Mutations in a nanobody designed against RutC

The nanobody covered a surface of aminoacrylate peracid reductase RutC formed largely by loops, with contributions from helices and strands, where nonpolar side chains lay among acidic and basic ones. All structures and binding outcomes described here were computed, and none was measured.

Target sequence: MRKRISTGSPWEPKVGYSRAVVVDDTIYISGTAGKGADVYAQTRDALATIDRVLADSGFSLSDVVQSRLVVADFDNWEAAARAHGEIYGEIRPAFSLVHALPFVDPEILVEVEAIAVRAAA

Starting binder sequence: QVKLQESGGGLVQPGESLTLSCAVSVRNFRVYAMGWYRQAPGKQREMVASIFSDGDTNYLDSVKGRFTVSRDNTKNTVKLQMNSLKPEDTAIYYCNALPFGYTPENGYWGQGTQVTVSS

Backbone model:
């Protein structure tokens, strides 16, 4: 069973993507940006958005098995990593942190990707 | 930091026209998908029209052919021409600026402008 999850962004049909895609007990979450004055705040807000998408789709943060931080503000990567660790400290998904050139909107300092796998019911 | 101000709302009779305008204060207007949303009392906010910097547009089915969205990338303005207005178009209309990677909830919103079409 495959299901596309949308949050109604006009970017979705424009670029040809979904907020997330559920395949059986696995969810793949698109790169997610967040509001905030710095990369720490943006990472926390992006993770809060991911948490909501997971909950609305029948998953939880504890189901996350892979997390990826794509960081444009690399001089402050430790602040992004700290925000990540505050949320995932007990969950400990597979993880990468990568340096990116500026996003299309240079005010965006980080995007977060996630894959979650829930136990079968 | 990102500020949006709507104008042009008002009270009109069915069949009449209105033009809504949105002035956007932002450093890089071209990176935002711009949109008009509306919310009637007791209903969820719904997208009415959207427009990208390249001119690509989308419309709610019920307003297609009656509403036209446009943007001026040099003046940082967005307009919604609303023709053949109907009572069901009565709502508060909001301008939204949406960077790629955000959900609409997390985008930037204006204060809204009331459009009332008398029955």
């Amino acid at each position: 069973m495959r299901k596309r999850i949308s949050t109604g962004s006009p970017w979705e049909p424009k670029v040809g993507y979904s907020r997330a895609v559920v395949v059986d007990d696995t969810i793949y979450i698109s790169g997610t940006a967040g509001k905030g004055a710095d990369v720490y705040a943006q990472t926390r807000d992006a993770l809060a958005t991911i948490d909501r998408v997971l909950a609305d789709s029948g998953f939880s943060l504890s189901d996350v098995v892979q997390s990826r931080l794509v960081v444009a503000d690399f001089d402050n990567w430790e602040a992004a990593a700290r925000a990540h660790g505050e949320i995932y400290g007990e969950i400990r998904p597979a993880f990468s942190l990568v340096h990116a050139l500026p996003f299309v909107d240079p005010e965006i300092l980080v995007e977060v990707e996630a894959i979650a796998v829930r136990a079968a019911a | 930091q990102v500020k949006l101000q709507e104008s042009g709302g008002g009270l009109v009779q069915p069949g009449e026209s209105l033009t809504l305008s949105c002035a956007v204060s932002v450093r890089n207007f071209r990176v935002y998908a711009m949109g008009w949303y509306r919310q009637a009392p007791g209903k969820q906010r719904e997208m009415v029209a959207s427009i990208f910097s390249d001119g690509d547009t989308n419309y709610l089915d019920s307003v297609k052919g009656r509403f036209t969205v446009s943007r001026d990338n040099t003046k940082n303005t967005v307009k919604l021409q609303m023709n053949s207005l109907k009572p069901e178009d009565t709502a508060i209309y909001y301008c939204n600026a949406l960077p790629f990677g955000y959900t609409p909830e997390n985008g930037y919103w204006g204060q809204g402008t009331q459009v009332t079409v008398s029955s």

Residues are numbered sequentially along each chain, not by an antibody scheme. Each trial mutated the incumbent, the best design up to that point, and was compared with it.

1. Y102R replaced a CDR3 tyrosine that lay against target A33, K35 and I108. For binding to the target, the mutation was predicted to be inconsequential, and the starting design remained the incumbent. The arginine kept the contacts with target A33 and K35, left I108 and hydrogen-bonded to the G34 backbone, apparently an even trade.

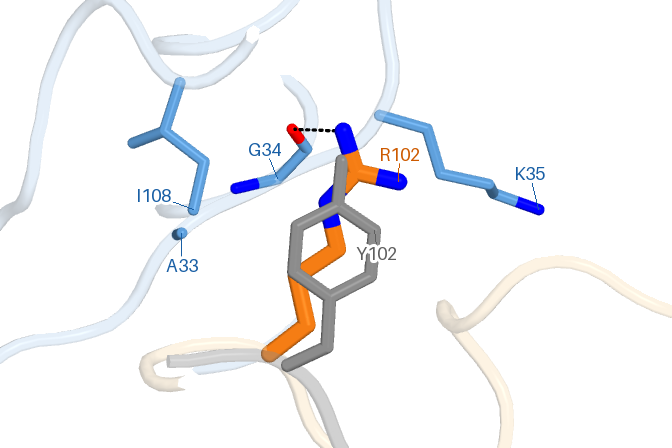
Y102R beside target A33, G34, K35 and I108, with the old side chain gray, the new one orange and target residues blue. The close-ups each come from a single predicted structure, whose polar contacts are dashed; the text follows the consensus of the predictions, so the two can differ.

2. V31L and A33F in CDR1 were combined with Y108E in CDR3. The valine had touched target V104 and D105, the alanine W11, and the tyrosine K35. The variant was predicted to bind worse and was dropped. L31 kept the same partners, F33 reached target P10 and E108 formed a salt bridge with target K35, but binder N106 lost its hydrogen bond to target T49. The bulkier CDR1 residues may have shifted the fit, although no mutation was isolated.

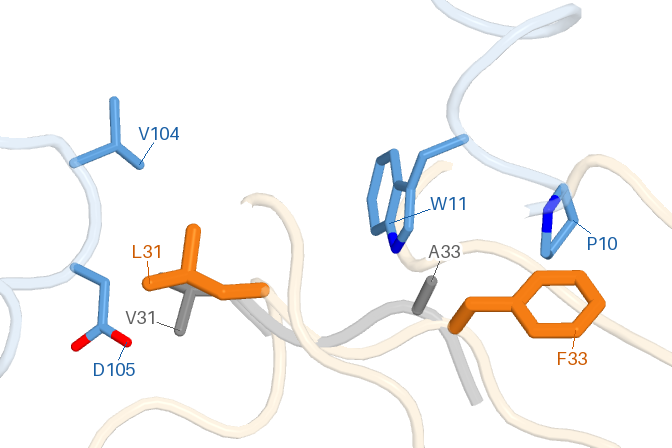
V31L and A33F with target P10, W11, V104 and D105.

3. P99S replaced a CDR3 proline that only grazed target W11, D105 and I108. The prediction was that it strengthened binding, and the variant became the incumbent. The serine hydrogen-bonded to target D105, while binder R27 and N28 gained contact with target P106. Proline has no hydrogen-bond donor, so placing a small one beside the carboxylate was the likely benefit.

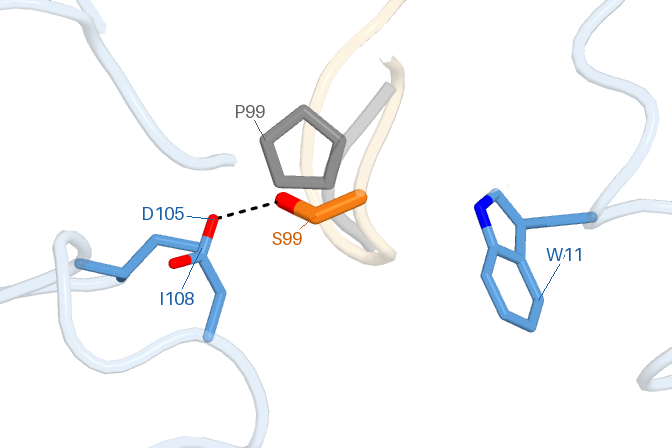
P99S with target W11, D105 and I108.

4. L98F altered a CDR3 leucine that rested on target S9 and W11 and hydrogen-bonded to W11 through its backbone. The computed effect on binding was strongly unfavorable, and the leucine stayed. The phenylalanine kept these interactions and added target P10, while binder S50 lost P10. The contacts did not explain so large a loss, but a rigid ring may have fitted the space poorly.

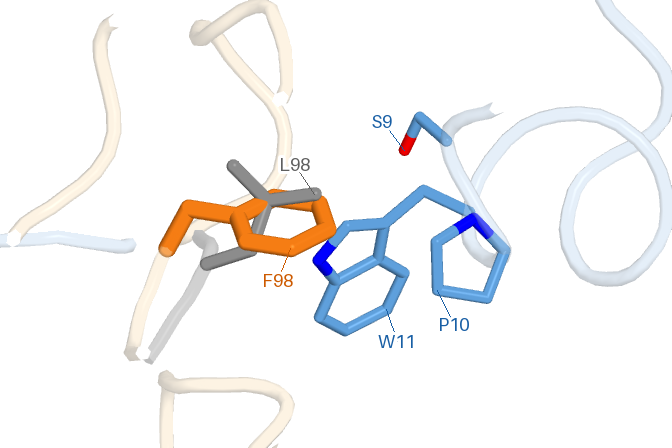
L98F with target S9, P10 and W11.

5. G101E, G107L and Y108L all lay in CDR3. G101 had made a backbone-to-backbone hydrogen bond with target A33, G107 had begun with a backbone bond to target K35, and Y108 had touched that lysine. For binding, the set was predicted to be harmful, and it was discarded. E101 exchanged the A33 bond for bonds to the backbone of target V104 and D105, but sat close to the acidic side chains of D105 and E111. L107 had no stable partner, and L108 stayed on target K35. Charge repulsion was a plausible cause, though not separable from the other changes.

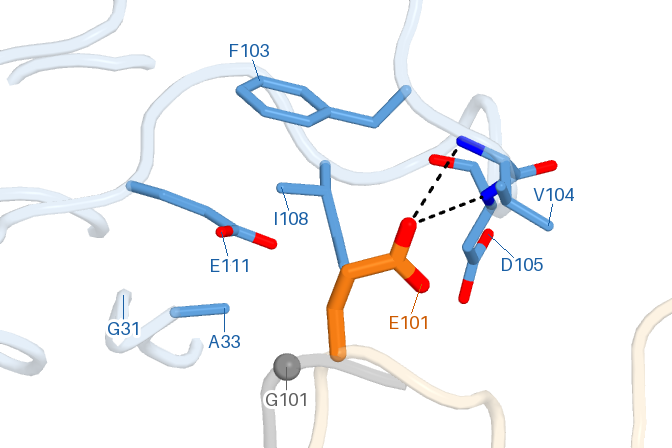
G101E with target A33, V104, D105, I108 and E111.

6. F100V changed a CDR3 phenylalanine in contact with target W11, V15 and Y17. The variant was predicted to bind about as well, and the incumbent was unchanged. The valine lost target V15 but retained W11 and Y17, and its backbone hydrogen-bonded to Y17. This nonpolar patch seemed not to require an aromatic partner.

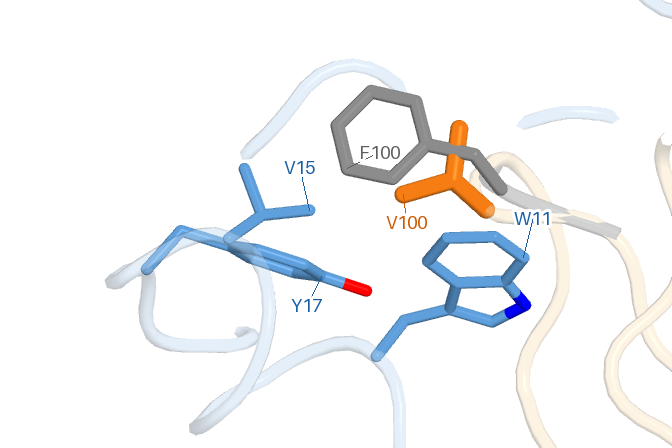
F100V with target W11, V15 and Y17.

7. R27N and V31E in CDR1 accompanied F52L in CDR2. The arginine had formed a salt bridge with target E107 and a hydrogen bond to the P106 backbone. The valine had touched target V104 and D105, and the phenylalanine P10, W11 and K14. The combination was expected to weaken binding and was not kept. N27 made no lasting contact, E31 brought negative charge near target D105, and L52 retained only target K14. Any of the three could have contributed.

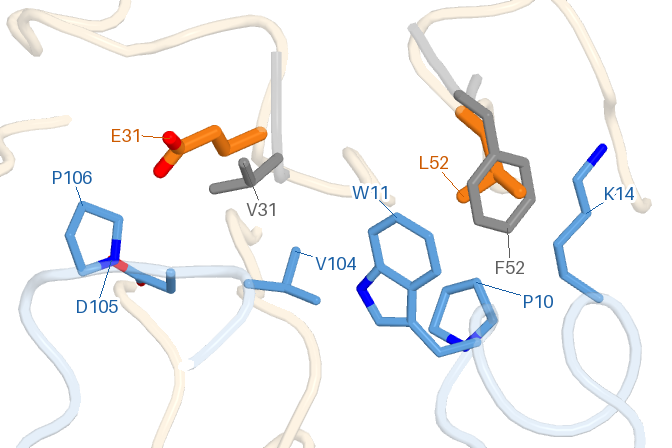
V31E and F52L with target P10, W11, K14, V104 and D105.

8. E105K reversed the charge of a CDR3 glutamate paired with target R52. The modelled effect on binding was neutral, and the glutamate was retained. The lysine found no consistent partner. The lost salt bridge was apparently worth little, as is common where water competes for both charges.

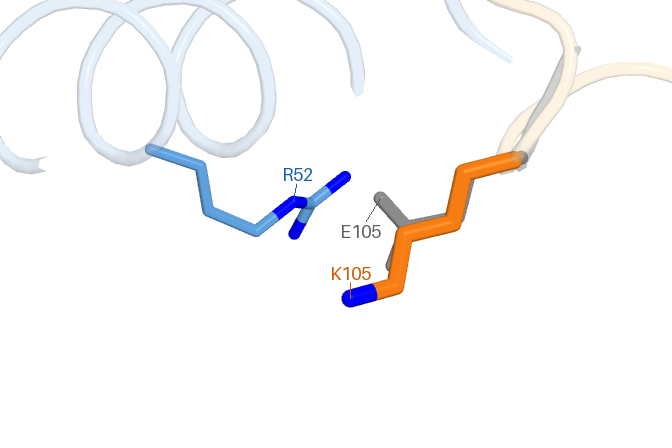
E105K with target R52.

9. A33I in CDR1 was joined by S99G and N106D in CDR3. The alanine had touched target W11, the serine had hydrogen-bonded to D105, and the asparagine to T49 and R52. For binding, the set was predicted to be very harmful, and it was rejected. I33 added target P10, while G99 lost the D105 bond. D106 kept target T49 and formed a salt bridge with R52, but lay near the like-charged D45. Trial 3 made the loss of the serine a likely contributor, though its share was unknown.

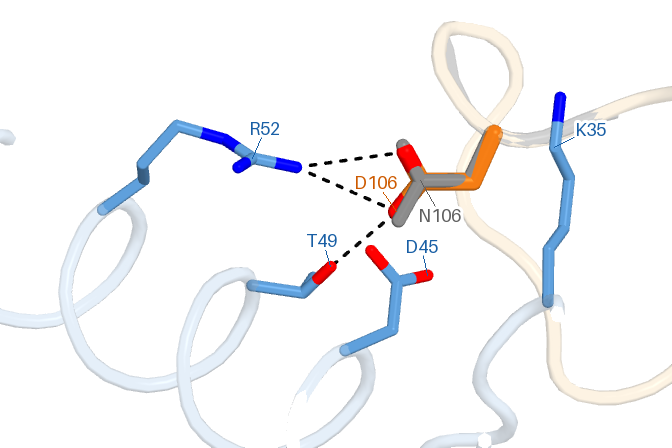
N106D with target K35, D45, T49 and R52.

10. S50P replaced a CDR2 serine lying against target P10. The variant was predicted to bind about equally well and was not adopted. The proline still touched target P10, now joined by binder framework residue M47, while binder R27 lost target P106 and E107. Neither the serine hydroxyl nor those R27 contacts appeared essential.

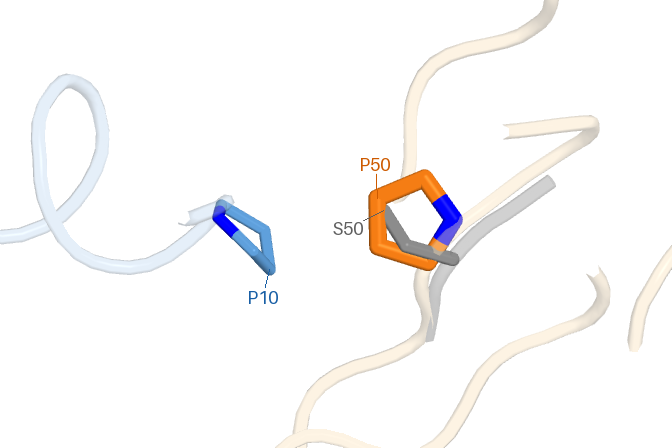
S50P with target P10.

11. R27Y in CDR1 was combined with S99F and G101N in CDR3. R27 had engaged target P106 and E107, S99 had bonded to target D105, and G101 to the backbone of target A33. The prediction was weaker binding, so the incumbent stood. Y27 kept only packing against target P106, and F99 touched target V104 and I108 instead of D105. N101 preserved the backbone bond and added a hydrogen bond to target E111. The new contacts probably failed to offset the polar ones lost along the target's acidic loop.

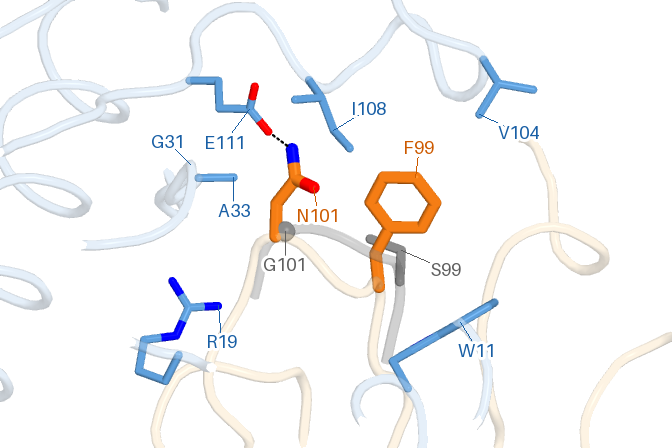
G101N and S99F with target A33, V104, I108 and E111.

12. F52L, now alone, replaced the CDR2 ring that covered target P10, W11 and K14. Its computed effect on binding was unfavorable, and the phenylalanine stayed. The leucine reached all three residues, but binder L98 no longer packed against target W11, nor binder F100 against target Y17. A broad aromatic face probably suited this patch better, and its removal may have contributed to the result of trial 7.

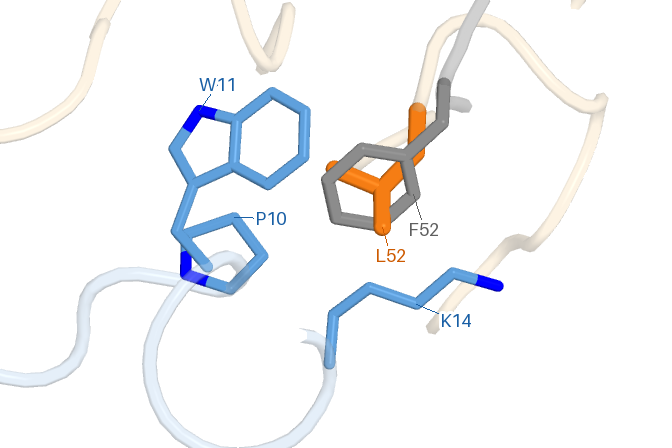
F52L with target P10, W11 and K14.

13. L98W returned to the CDR3 leucine beside target S9 and W11. For binding, it was predicted to be severely harmful, and it was discarded. The tryptophan kept the backbone hydrogen bond to target W11 but packed only against P10, which binder S50 again lost. Together with trial 4, this suggested a site too tight for aromatic side chains.

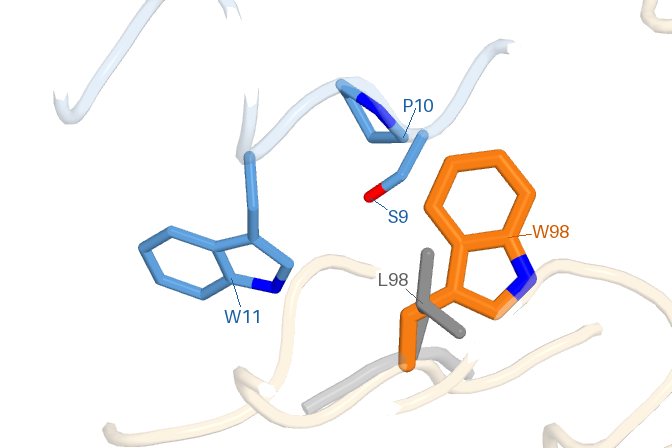
L98W with target S9, P10 and W11.

14. Y32N changed a CDR1 tyrosine that touched and hydrogen-bonded to target D105. The variant was predicted to bind much as before, leaving the incumbent in place. The asparagine merely brushed target W11, and binder R27 lost target P106. The tyrosine's bond seemed dispensable, perhaps because binder S99 also served D105.

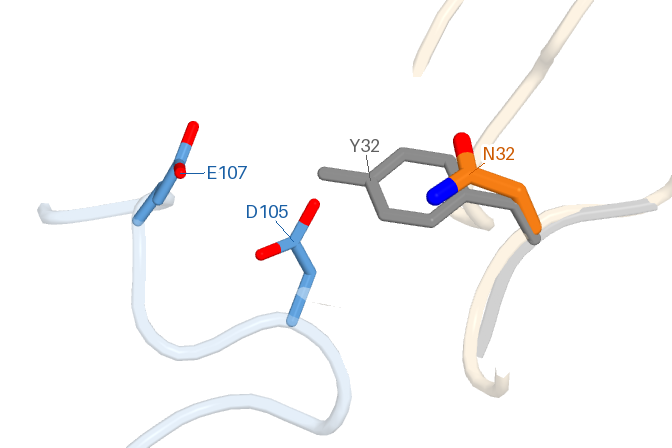
Y32N with target D105 and E107.

15. Y102H altered the CDR3 tyrosine, which in this incumbent rested on target A33, G34 and I108. Binding was expected to be essentially unchanged, and the mutation was not carried forward. The histidine touched the same three residues, so the smaller ring appeared to do the same job.

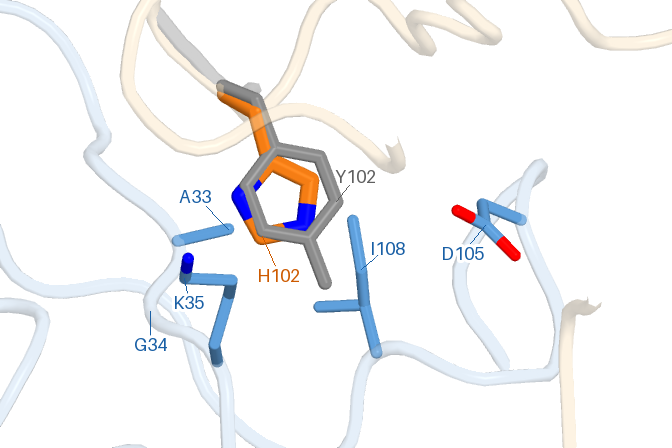
Y102H with target A33, G34, K35, D105 and I108.

16. Y102R again replaced the tyrosine on target A33, G34 and I108, this time in a binder carrying S99. The modelled effect on binding was favorable, and the variant became the incumbent. As in trial 1, the arginine touched target A33 and bonded to the G34 backbone, but it now also formed a salt bridge with D105. The two backgrounds differed only by P99S, which may have let the loop present the arginine to that carboxylate.

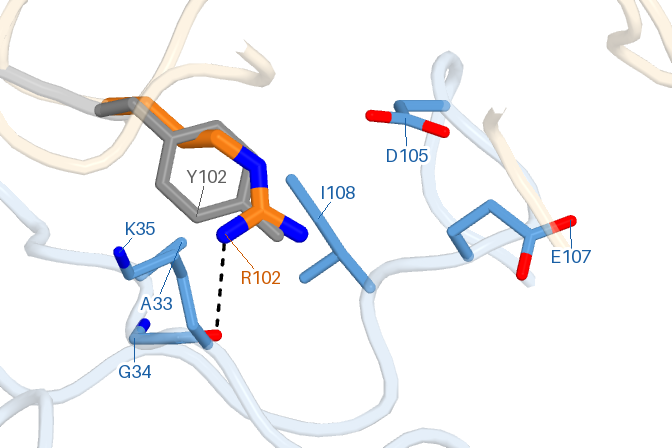
Y102R with target A33, G34, K35, D105, E107 and I108.

17. Y32H and A33V in CDR1 accompanied T103D in CDR3. The tyrosine had bonded to target D105, the alanine had touched W11, and the threonine T7 and R19. For binding, the combination was predicted to be harmful, and it was dropped. H32 lost its hydrogen bond, V33 added target P10, and D103 gained a salt bridge with target R19. The contacts gave no clear explanation, since trial 14 had tolerated loss of the same bond. The cost of removing water from the aspartate was one possibility.

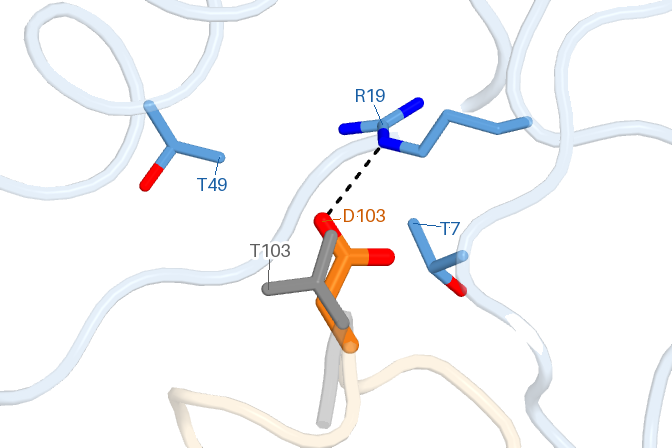
T103D with target T7, R19 and T49.

18. A33V in CDR1 was combined with F100I and Y108F in CDR3. The alanine had touched target W11, and the phenylalanine W11, V15 and Y17. The tyrosine by now made only marginal contact with target D105 and E107. The variant was predicted to bind better and became the incumbent. V33 spanned target P10 and W11, I100 retained W11 and Y17, and F108 settled against E107. Closer nonpolar packing around target W11 was a plausible reason, but no single mutation could be credited, and A33V had also been present in the weaker variant of trial 17.

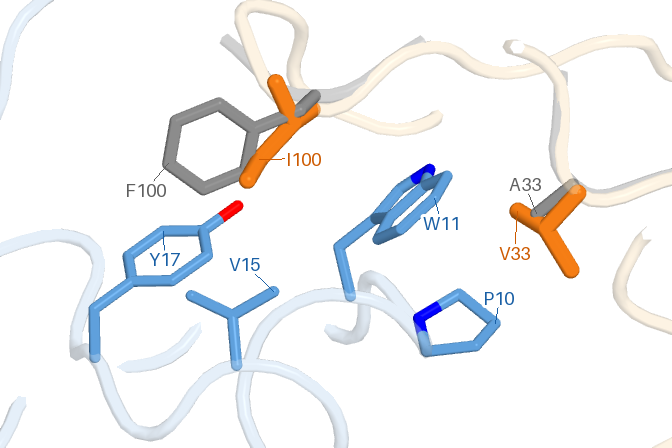
F100I and A33V with target P10, W11, V15 and Y17.

The best design overall came from trial 18 and carried A33V, P99S, F100I, Y102R and Y108F. It was predicted to bind far better than the starting design, and its interface was modelled with confidence.

Final binder sequence: QVKLQESGGGLVQPGESLTLSCAVSVRNFRVYVMGWYRQAPGKQREMVASIFSDGDTNYLDSVKGRFTVSRDNTKNTVKLQMNSLKPEDTAIYYCNALSIGRTPENGFWGQGTQVTVSS

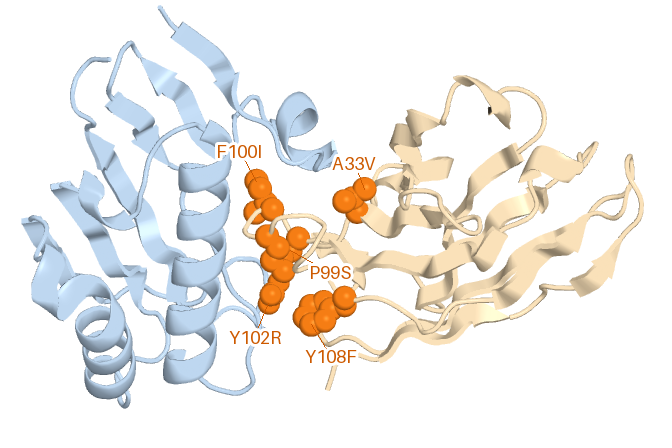
The final complex, with the target pale blue, the binder pale orange and side chains that differ from the start as orange spheres.

The predictions favored a binder that held two parts of this target. The first, around target P10, W11 and Y17, called for nonpolar side chains of the right size: an aromatic ring at binder position 52, leucine at 98, and valine, isoleucine or phenylalanine at 100. The best design also had valine at 33, although its own contribution was never isolated. The second, the acidic loop around target D105, favored a small hydrogen-bond donor at binder position 99 and, once that was present, arginine at 102. The best design also kept the backbone bond from binder G101 to target A33 and the salt bridges from binder D54 and D56 to target K14, none of which was tested alone.

The clearest changes to avoid were an aromatic residue at binder position 98 and a leucine in place of the ring at 52. Acidic residues at binder positions 31, 101, 103 and 106 appeared only in combinations predicted to bind worse, and all but the one at 103 lay near a target carboxylate. Binder positions 32, 50 and 105 each tolerated a substitution, and a new salt bridge did not by itself ensure better predicted binding.